# Fitting a minibinder to a pyridoxamine 5'-phosphate oxidase family protein

The target is a pyridoxamine 5'-phosphate oxidase family protein from a Candidatus Kaiserbacteria bacterium, possibly a single domain of it.

Target sequence: MQNDELRTKVIAFLNAHRKAVFAILDVEGQPTTSLMLYAIDDDMTVYFGTRRSFSKYQHIIDHPVVSLSVIEEVLDPLKVVDIRGDVTEVPHDELDTVHTFFKTKNNSKYYVEGAEDFTMFKLVPHFVRWLDAESGDLQIIDLNIDAT

The starting design is a 94-residue minibinder: MSKLSAKEILEKKAKEILEIYKENNGSDPEKEKLFVSFLNEVAKDLIESIEAGDYDDAFLVIDEIQMDATGDPDYEIALLLLRSVVKEIKERAQ

The predicted pose of the binder on its target:
């Protein structure tokens, strides 16, 4: 499977889902997990949001490397995407644009209506792994995301 | 005896939650302002869903915020208490 076909397949899978398990490091460096909504663009940049008043905001600022996993819950066939990447906060002057894009993927009241301390992050992947058992054989493929 | 409306019940619970927050936290006007804003925003959304008769939407709103609030005890407690009240309102209406 060519890298372009594989990339298209992975993006299609990620766009068919709304939730991922995110793993971040807390203040003690311990891994913590939470289920979060995400959106992905055609460059495989992952967008997610939280409130600045929530502890996860500061944890991400302090340790801006995040992992996430998206799974097909019905394991017939197994499909999983694992992503790891570097996170930056979306600049204030870009927040409305990113928020609008996020809403095209997620019809969530929580992320829509004027929360004073709402912000968004973007995750740029440096590792993407695709697991796919649809053909009856498990494929495990690391995407080449450094290609220009 | 007059029963409280869903709006009155949720507004009363939000006041109780704010008092719990104040008891558990020192004086920090900025953090308190954000917590009050959070309570007002959530209560308003829940009231709208309940007045439309859509309890599934009300629980979805709480669940989405609960997922994001993981690791924040004051917010987790607030959402737990609001969920309990929404459940009671639903049970009384059915």
């Amino acid at each position: 499977m060519q890298n372009d076909e594989l990339r298209t397949k992975v993006i299609a899978f990620l766009n068919a889902h709304r939730k991922a398990v995110f793993a971040i490091l807390d203040v003690e460096g311990q891994p913590t997990t939470s289920l979060m909504l995400y959106a992905i663009d055609d460059d495989m940049t992952v967008y997610f949001g939280t409130r600045r008043s929530f502890s996860k905001y500061q944890h991400i600022i302090d340790h801006p490397v995040v992992s996430l996993s998206v799974i097909e819950e019905v394991l017939d066939p197994l499909k999983v995407v694992d992503i790891r990447g570097d996170v930056t906060e979306v600049p204030h002057d870009e927040l409305d644009t990113v928020h609008t894009f996020f809403k095209t993927k997620n019809n969530s009241k929580y992320y829509v209506e004027g929360a004073e301390d709402f912000t968004m992050f973007k995750l740029v992947p440096h590792f993407v792994r695709w697991l796919d058992a649809e053909s009856g054989d498990l494929q495990i493929i690391d995407l080449n995301i450094d290609a220009t | 005896m007059s029963k409280l409306s869903a709006k009155e019940i949720l507004e009363k619970k939000a006041k109780e939650i704010l008092e719990i927050y104040k008891e558990n936290n020192g004086s920090d006007p900025e953090k308190e302002k954000l917590f009050v804003s959070f309570l007002n925003e959530v209560a308003k959304d829940l009231i709208e869903s309940i007045e439309a008769g859509d309890y599934d939407d009300a629980f979805l709103v709480i669940d989405e915020i609960q997922m994001d609030a993981t690791g924040d005890p004051d917010y987790e407690i607030a959402l737990l208490l609001l969920r309990s009240v929404v459940k009671e309102i639903k049970e009384r209406a059915q």

The target's site spans strands, loops and a little helix, taking in Arg18 and Lys19, Thr33 to Leu37, Gly49 to Lys56, and much of Ser108 to Asp117.

All structures and binding effects here are computed rather than measured. Each trial makes substitutions in the parent, the best binder so far, and is compared with it.

## Trial 1: p.Asp68Phe

Problem: Is the p.Asp68Phe variant predicted to bind worse than the parent?

Solution: Yes, far worse. Asp68, in binder helix 3, hydrogen-bonds to target Thr50 and Tyr110, rests against Phe54, and meets Lys56 through a salt bridge and a backbone hydrogen bond. The variant has no reliable docked structure, probably because a bulky ring cannot replace the carboxylate's polar bonds.

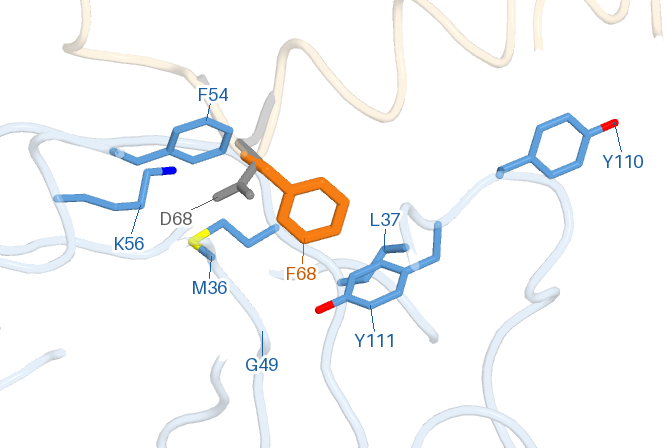
The p.Asp68Phe site with target Phe54, Lys56 and Tyr110, showing the old side chain in gray, the new in orange and target residues in blue. Only one of the repeated predictions is pictured each time, with dashes for its possible hydrogen bonds; only those that persist from model to model count as bonds in the text.

## Trial 2: p.Phe38Asp

Problem: Does p.Phe38Asp reduce the binder's predicted affinity?

Solution: Yes, it seems to decrease. Phe38, in binder helix 2, lies against target Arg51. Aspartate could in principle pair with arginine, yet no dependable complex emerges, suggesting that charge cannot replace the ring.

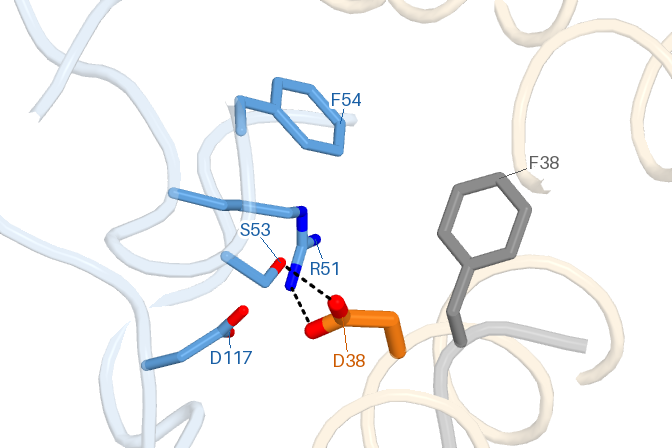
The p.Phe38Asp site with target Arg51, Ser53 and Phe54.

## Trial 3: p.Phe38Ile

Problem: Can p.Phe38Ile out-bind the parent in the prediction?

Solution: No, it falls short. Isoleucine keeps the position hydrophobic, but its docking is also uncertain. Both replacements suggest that target Arg51 favors a flat aromatic face.

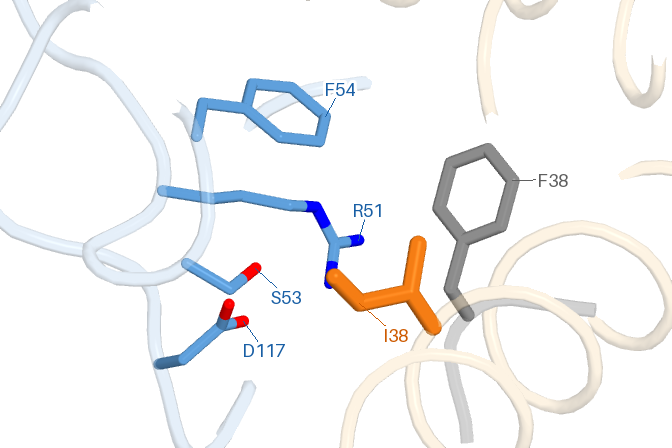
The p.Phe38Ile site with target Arg51, Ser53 and Phe54.

## Trial 4: p.Lys33Tyr, p.Met67Gln and p.Asp72His

Problem: Are p.Lys33Tyr, p.Met67Gln and p.Asp72His together a predicted gain, loss or wash?

Solution: A large loss. In the parent, binder Lys33 (helix 2) forms a salt bridge with target Glu116, and binder Met67 (helix 3) touches target Leu35. The binder's loop residue Asp72 hydrogen-bonds to target Ser55. The variant cannot be placed with confidence, and no one substitution can be blamed.

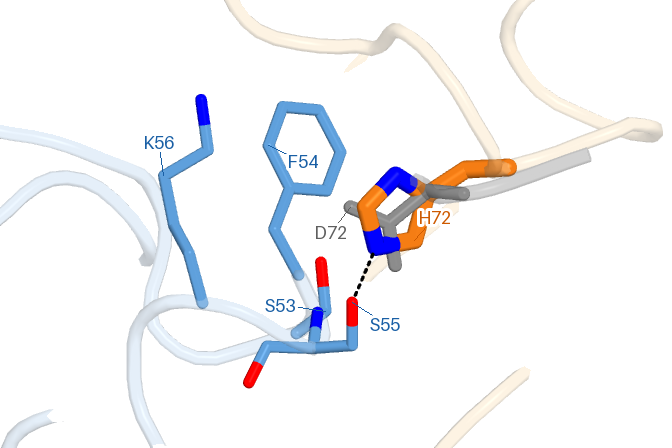
The p.Asp72His site with target Phe54, Ser55 and Lys56.

## Trial 5: p.Glu64Tyr

Problem: Is p.Glu64Tyr expected to bind worse?

Solution: No, about equally, and the parent stays. Glu64, in binder helix 3, forms a salt bridge with target Arg18 and a hydrogen bond with Ser108. Tyrosine hydrogen-bonds to Arg18 and leans on target Tyr110, which loses its packing with binder Ile65 and its hydrogen bond with binder Asp68. These changes appear to cancel.

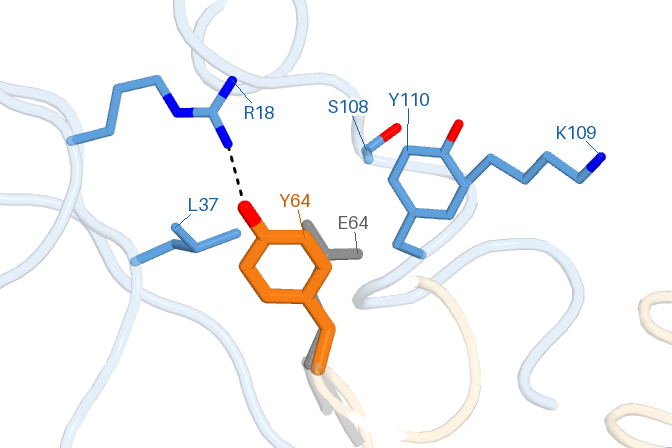
The p.Glu64Tyr site with target Arg18, Ser108 and Tyr110.

## Trial 6: p.Asp68Leu

Problem: Does p.Asp68Leu lower the computed affinity?

Solution: Yes, it seems to drop. Leucine keeps the backbone hydrogen bond to target Lys56 and touches Tyr111, but loses the salt bridge and the hydrogen bonds to Thr50 and Tyr110. As with phenylalanine, nonpolar bulk appears a poor exchange for these bonds.

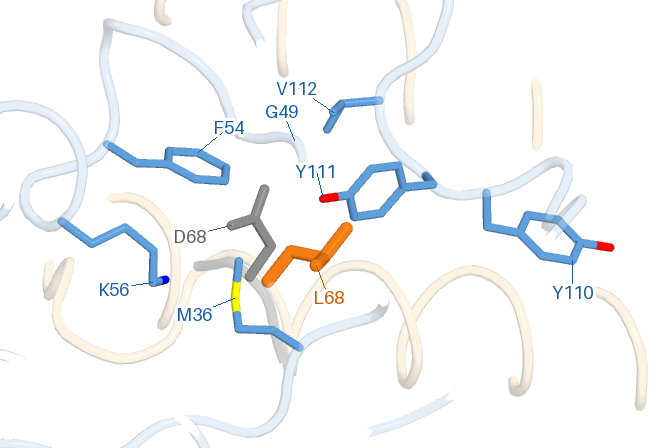
The p.Asp68Leu site with target Lys56, Tyr110 and Tyr111.

## Trial 7: p.Glu41Asp, p.Met67Arg and p.Ala69Glu

Problem: Can a variant with p.Glu41Asp, p.Met67Arg and p.Ala69Glu beat the parent's predicted binding?

Solution: No, it falls far short. Glu41, in binder helix 2, pairs with target Arg51, while Met67 and Ala69 in helix 3 touch target Leu35 and Phe54. No trustworthy complex results. New charges beside hydrophobic residues may be responsible, but the effects are not separated.

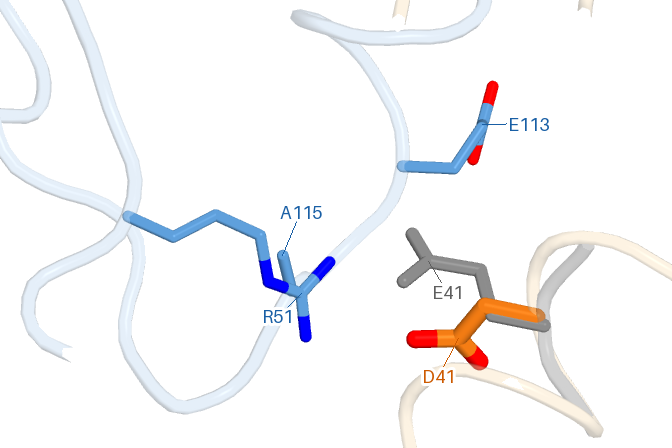
The p.Glu41Asp site, overlaid on the parent's pose, with target Arg51 and Ala115.

## Trial 8: p.Met67Ser, p.Ala69Leu and p.Tyr75Lys

Problem: Do p.Met67Ser, p.Ala69Leu and p.Tyr75Lys add up to a modelled gain, loss or wash?

Solution: A large loss. Tyr75, in binder helix 4, hydrogen-bonds to target Ser53 and joins binder Ala69 against target Phe54. The variant alters both neighbors of that ring and shortens the side chain facing target Leu35. Any of these changes could explain its uncertain docking.

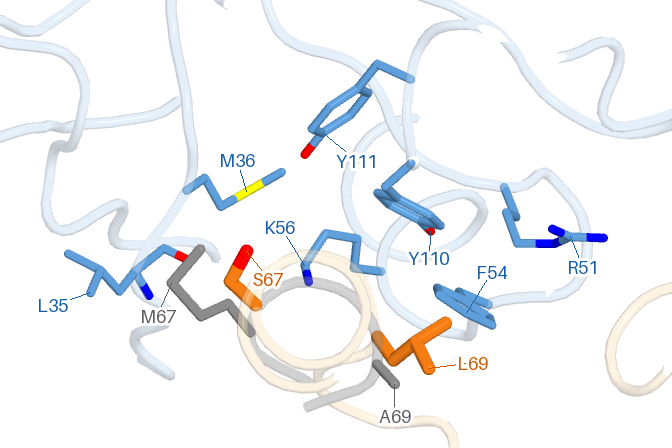
The p.Met67Ser and p.Ala69Leu sites, overlaid on the parent's pose, with target Leu35 and Phe54.

## Trial 9: p.Asp72Tyr

Problem: Is p.Asp72Tyr predicted to bind worse?

Solution: Yes, far worse. Binder Asp72 sits against target Phe54 and hydrogen-bonds to both the side chain and backbone of Ser55. Tyrosine yields no reliable complex, probably because it cannot reproduce the compact carboxylate's bonds.

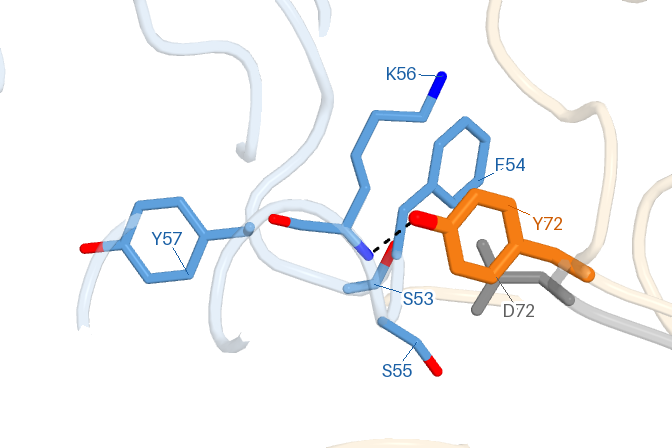
The p.Asp72Tyr site with target Phe54 and Ser55.

## Trial 10: p.Asp45Ala

Problem: Does p.Asp45Ala reduce the predicted affinity?

Solution: No, it seems to increase, and this variant becomes the parent. Asp45, in binder helix 2, has no consistent target contact, and alanine only grazes target Lys109. The contacts hardly explain the gain, though alanine's preference for helices may help.

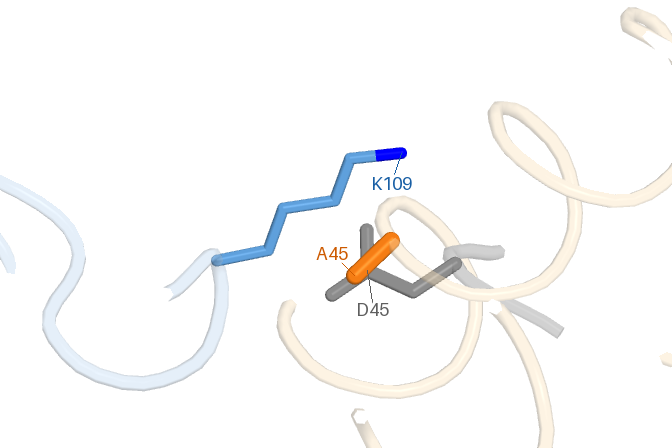
The p.Asp45Ala site with target Lys109.

## Trial 11: p.Ile65Ala

Problem: Can p.Ile65Ala out-bind the parent in the model?

Solution: Yes, it can, and it is carried forward. In binder helix 3, both isoleucine and alanine touch target Tyr110. With alanine, binder Phe38, Val42 and Asp57 gain packing against target Phe54, Tyr110 and Lys109, respectively. The smaller side chain may let the helices settle closer.

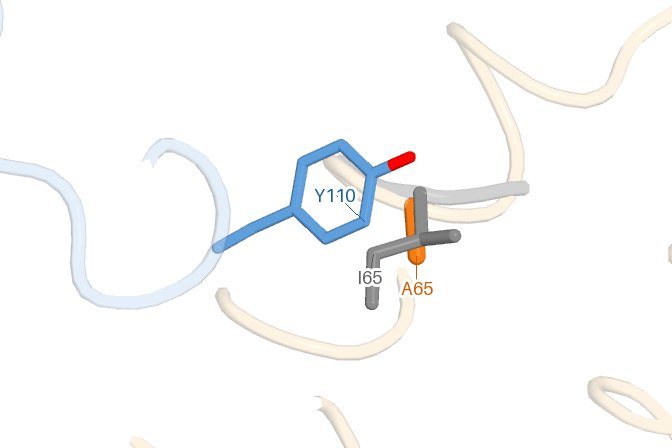
The p.Ile65Ala site with target Tyr110.

## Trial 12: p.Ser5Glu, p.Met67Ile and p.Glu76Gln

Problem: Are p.Ser5Glu, p.Met67Ile and p.Glu76Gln a computed gain, loss or wash?

Solution: A loss. Binder positions 5 (loop) and 76 (helix 4) make no lasting target contact before or after. Met67 now lies against target Lys19, Leu35, Met36 and Leu37, and isoleucine keeps these partners while adding a backbone hydrogen bond to Lys56.

Elsewhere, new contacts form with target Ser34, Ser108 and Tyr111, but the salt bridge to Glu116 and some contacts with Lys109 disappear. The interface seems to shift, with no single substitution clearly responsible.

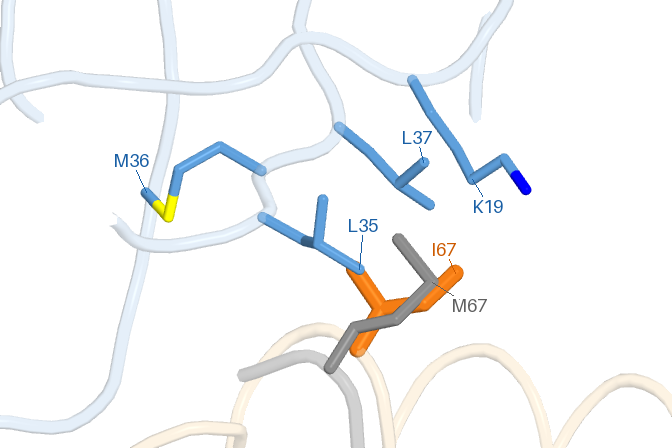
The p.Met67Ile site with target Lys19, Leu35, Met36 and Leu37.

## Trial 13: p.Asp57Asn, p.Met67Lys and p.Asp68Leu

Problem: Is a variant with p.Asp57Asn, p.Met67Lys and p.Asp68Leu expected to bind worse?

Solution: Yes, far worse. These helix 3 substitutions remove the charge that pairs binder Asp57 with target Lys109, put a charge at the Leu35 patch, and strip binder Asp68 of its carboxylate. Docking becomes unreliable. Leucine at 68 is unfavorable alone, but the others may contribute.

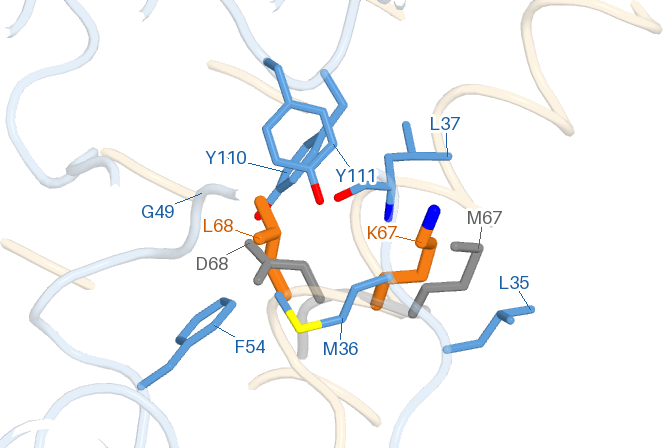
The p.Asp68Leu and p.Met67Lys sites, overlaid on the parent's pose, with target Leu35, Phe54 and Tyr110.

## Trial 14: p.Leu34Ala, p.Glu41Asp and p.Thr70Gln

Problem: Do p.Leu34Ala, p.Glu41Asp and p.Thr70Gln reduce the modelled affinity?

Solution: No, it seems to increase, and all three enter the parent. In binder helix 2, Ala34 only brushes target Ser53 and Asp117, where leucine packs. Binder Asp41 gives up target Ala115 but keeps the Arg51 salt bridge and now rests against that arginine.

In the binder's loop, Gln70 retains threonine's contact with target Ser34 and adds a hydrogen bond to the Thr33 backbone. Its longer reach may help, but the credit belongs to the set.

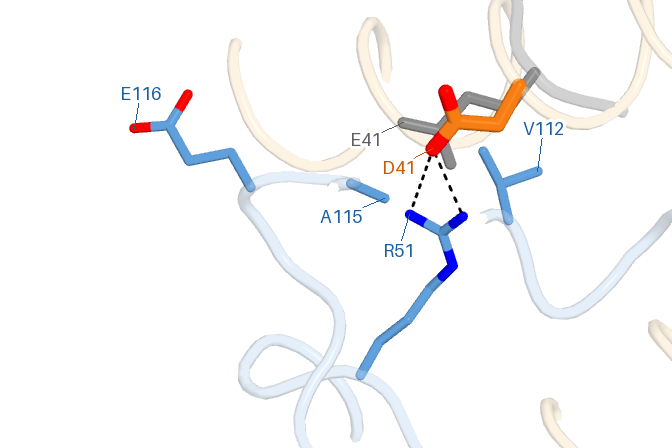
The p.Glu41Asp site with target Arg51 and Ala115.

## Trial 15: p.Asp72Val

Problem: Can p.Asp72Val surpass the parent's predicted binding?

Solution: No, it falls far short. Valine still touches target Phe54 but loses the Ser55 hydrogen bonds, and some distant packing and bonding with Arg51 and Lys109 also go. Since small valine and large tyrosine both fare badly, the carboxylate probably matters more than size.

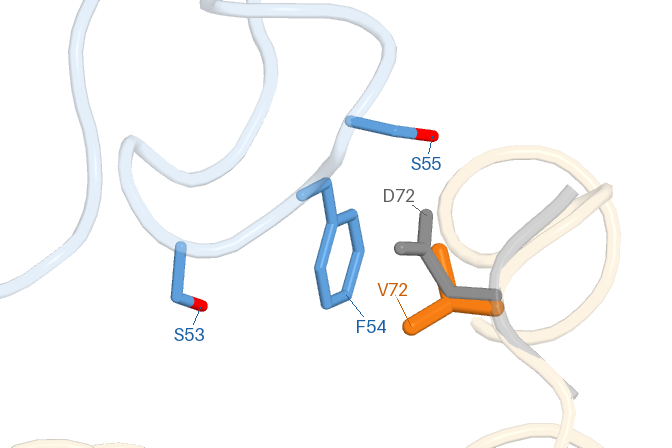
The p.Asp72Val site with target Phe54 and Ser55.

## Trial 16: p.Glu64Phe, p.Gln70Thr and p.Tyr75Ser

Problem: Are p.Glu64Phe, p.Gln70Thr and p.Tyr75Ser a predicted gain, loss or wash?

Solution: A loss. Binder Phe64 packs against target Leu37, Ser108, Tyr110 and Tyr111, but forfeits the Arg18 salt bridge and Ser108 hydrogen bond. Binder Thr70 loses target Thr33 and Ser34, merely skimming Lys56. Binder Ser75 keeps target Phe54 but drops the Ser53 hydrogen bond. Lost polar bonds plausibly outweigh added packing, though each substitution's share is unknown.

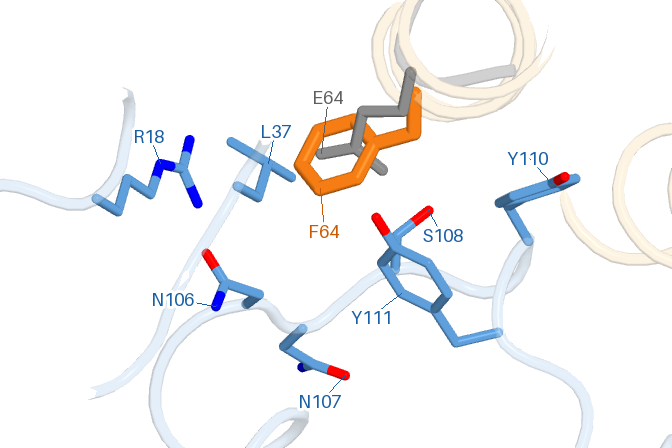
The p.Glu64Phe site with target Arg18, Leu37, Ser108 and Tyr110.

## Trial 17: p.Ser49Asp

Problem: Is p.Ser49Asp predicted to bind worse?

Solution: No, about equally, so the parent stays. Ser49, in binder helix 2, hydrogen-bonds to target Lys109. Aspartate forms a salt bridge and packs there instead, while binder Asp57 loses its packing on that lysine. Sharing a lysine already paired with Asp57 may add little.

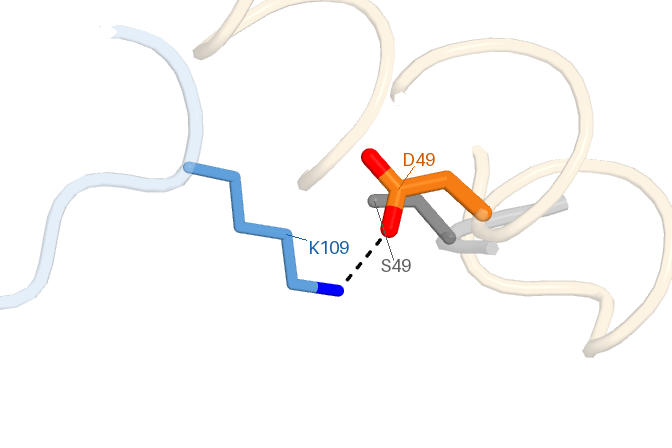
The p.Ser49Asp site with target Lys109.

## What the target wants

The best design comes from trial 14 and carries p.Leu34Ala, p.Glu41Asp, p.Asp45Ala, p.Ile65Ala and p.Thr70Gln. It has a confidently modelled interface and is predicted to bind far better than the starting design.

Final sequence: MSKLSAKEILEKKAKEILEIYKENNGSDPEKEKAFVSFLNDVAKALIESIEAGDYDDAFLVIDEAQMDAQGDPDYEIALLLLRSVVKEIKERAQ

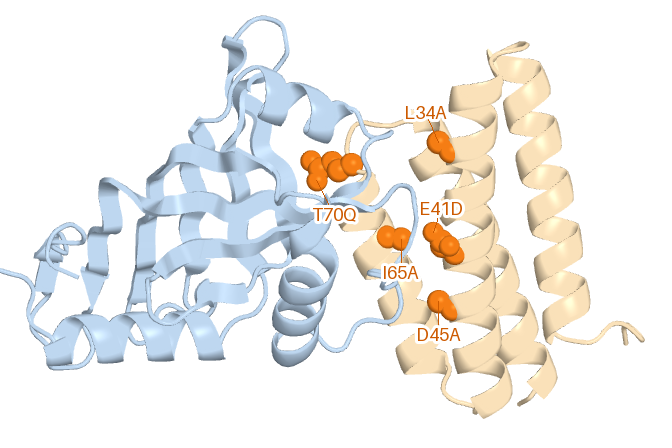
The final complex, with the target pale blue, the binder pale orange and side chains that differ from the start as orange spheres.

The predictions favor aspartate at binder positions 68 and 72, hydrogen-bonding to target Thr50, Tyr110 and Ser55, and an aromatic ring at 38 against target Arg51. They prefer alanine at 45 and 65. They tolerate glutamate or tyrosine at 64 and serine or aspartate at 49.

Evidence for the rest comes from combined substitutions. It supports acidic binder residues at 41 and 57 facing target Arg51 and Lys109, methionine at 67 on the Leu35 patch, glutamine at 70 reaching Thr33, and Ala69 and Tyr75 around target Phe54.

The predictions argue against replacing Asp68 or Asp72 with hydrophobic or aromatic residues, giving up the Phe38 ring, and, less certainly, putting polar or charged residues at 67.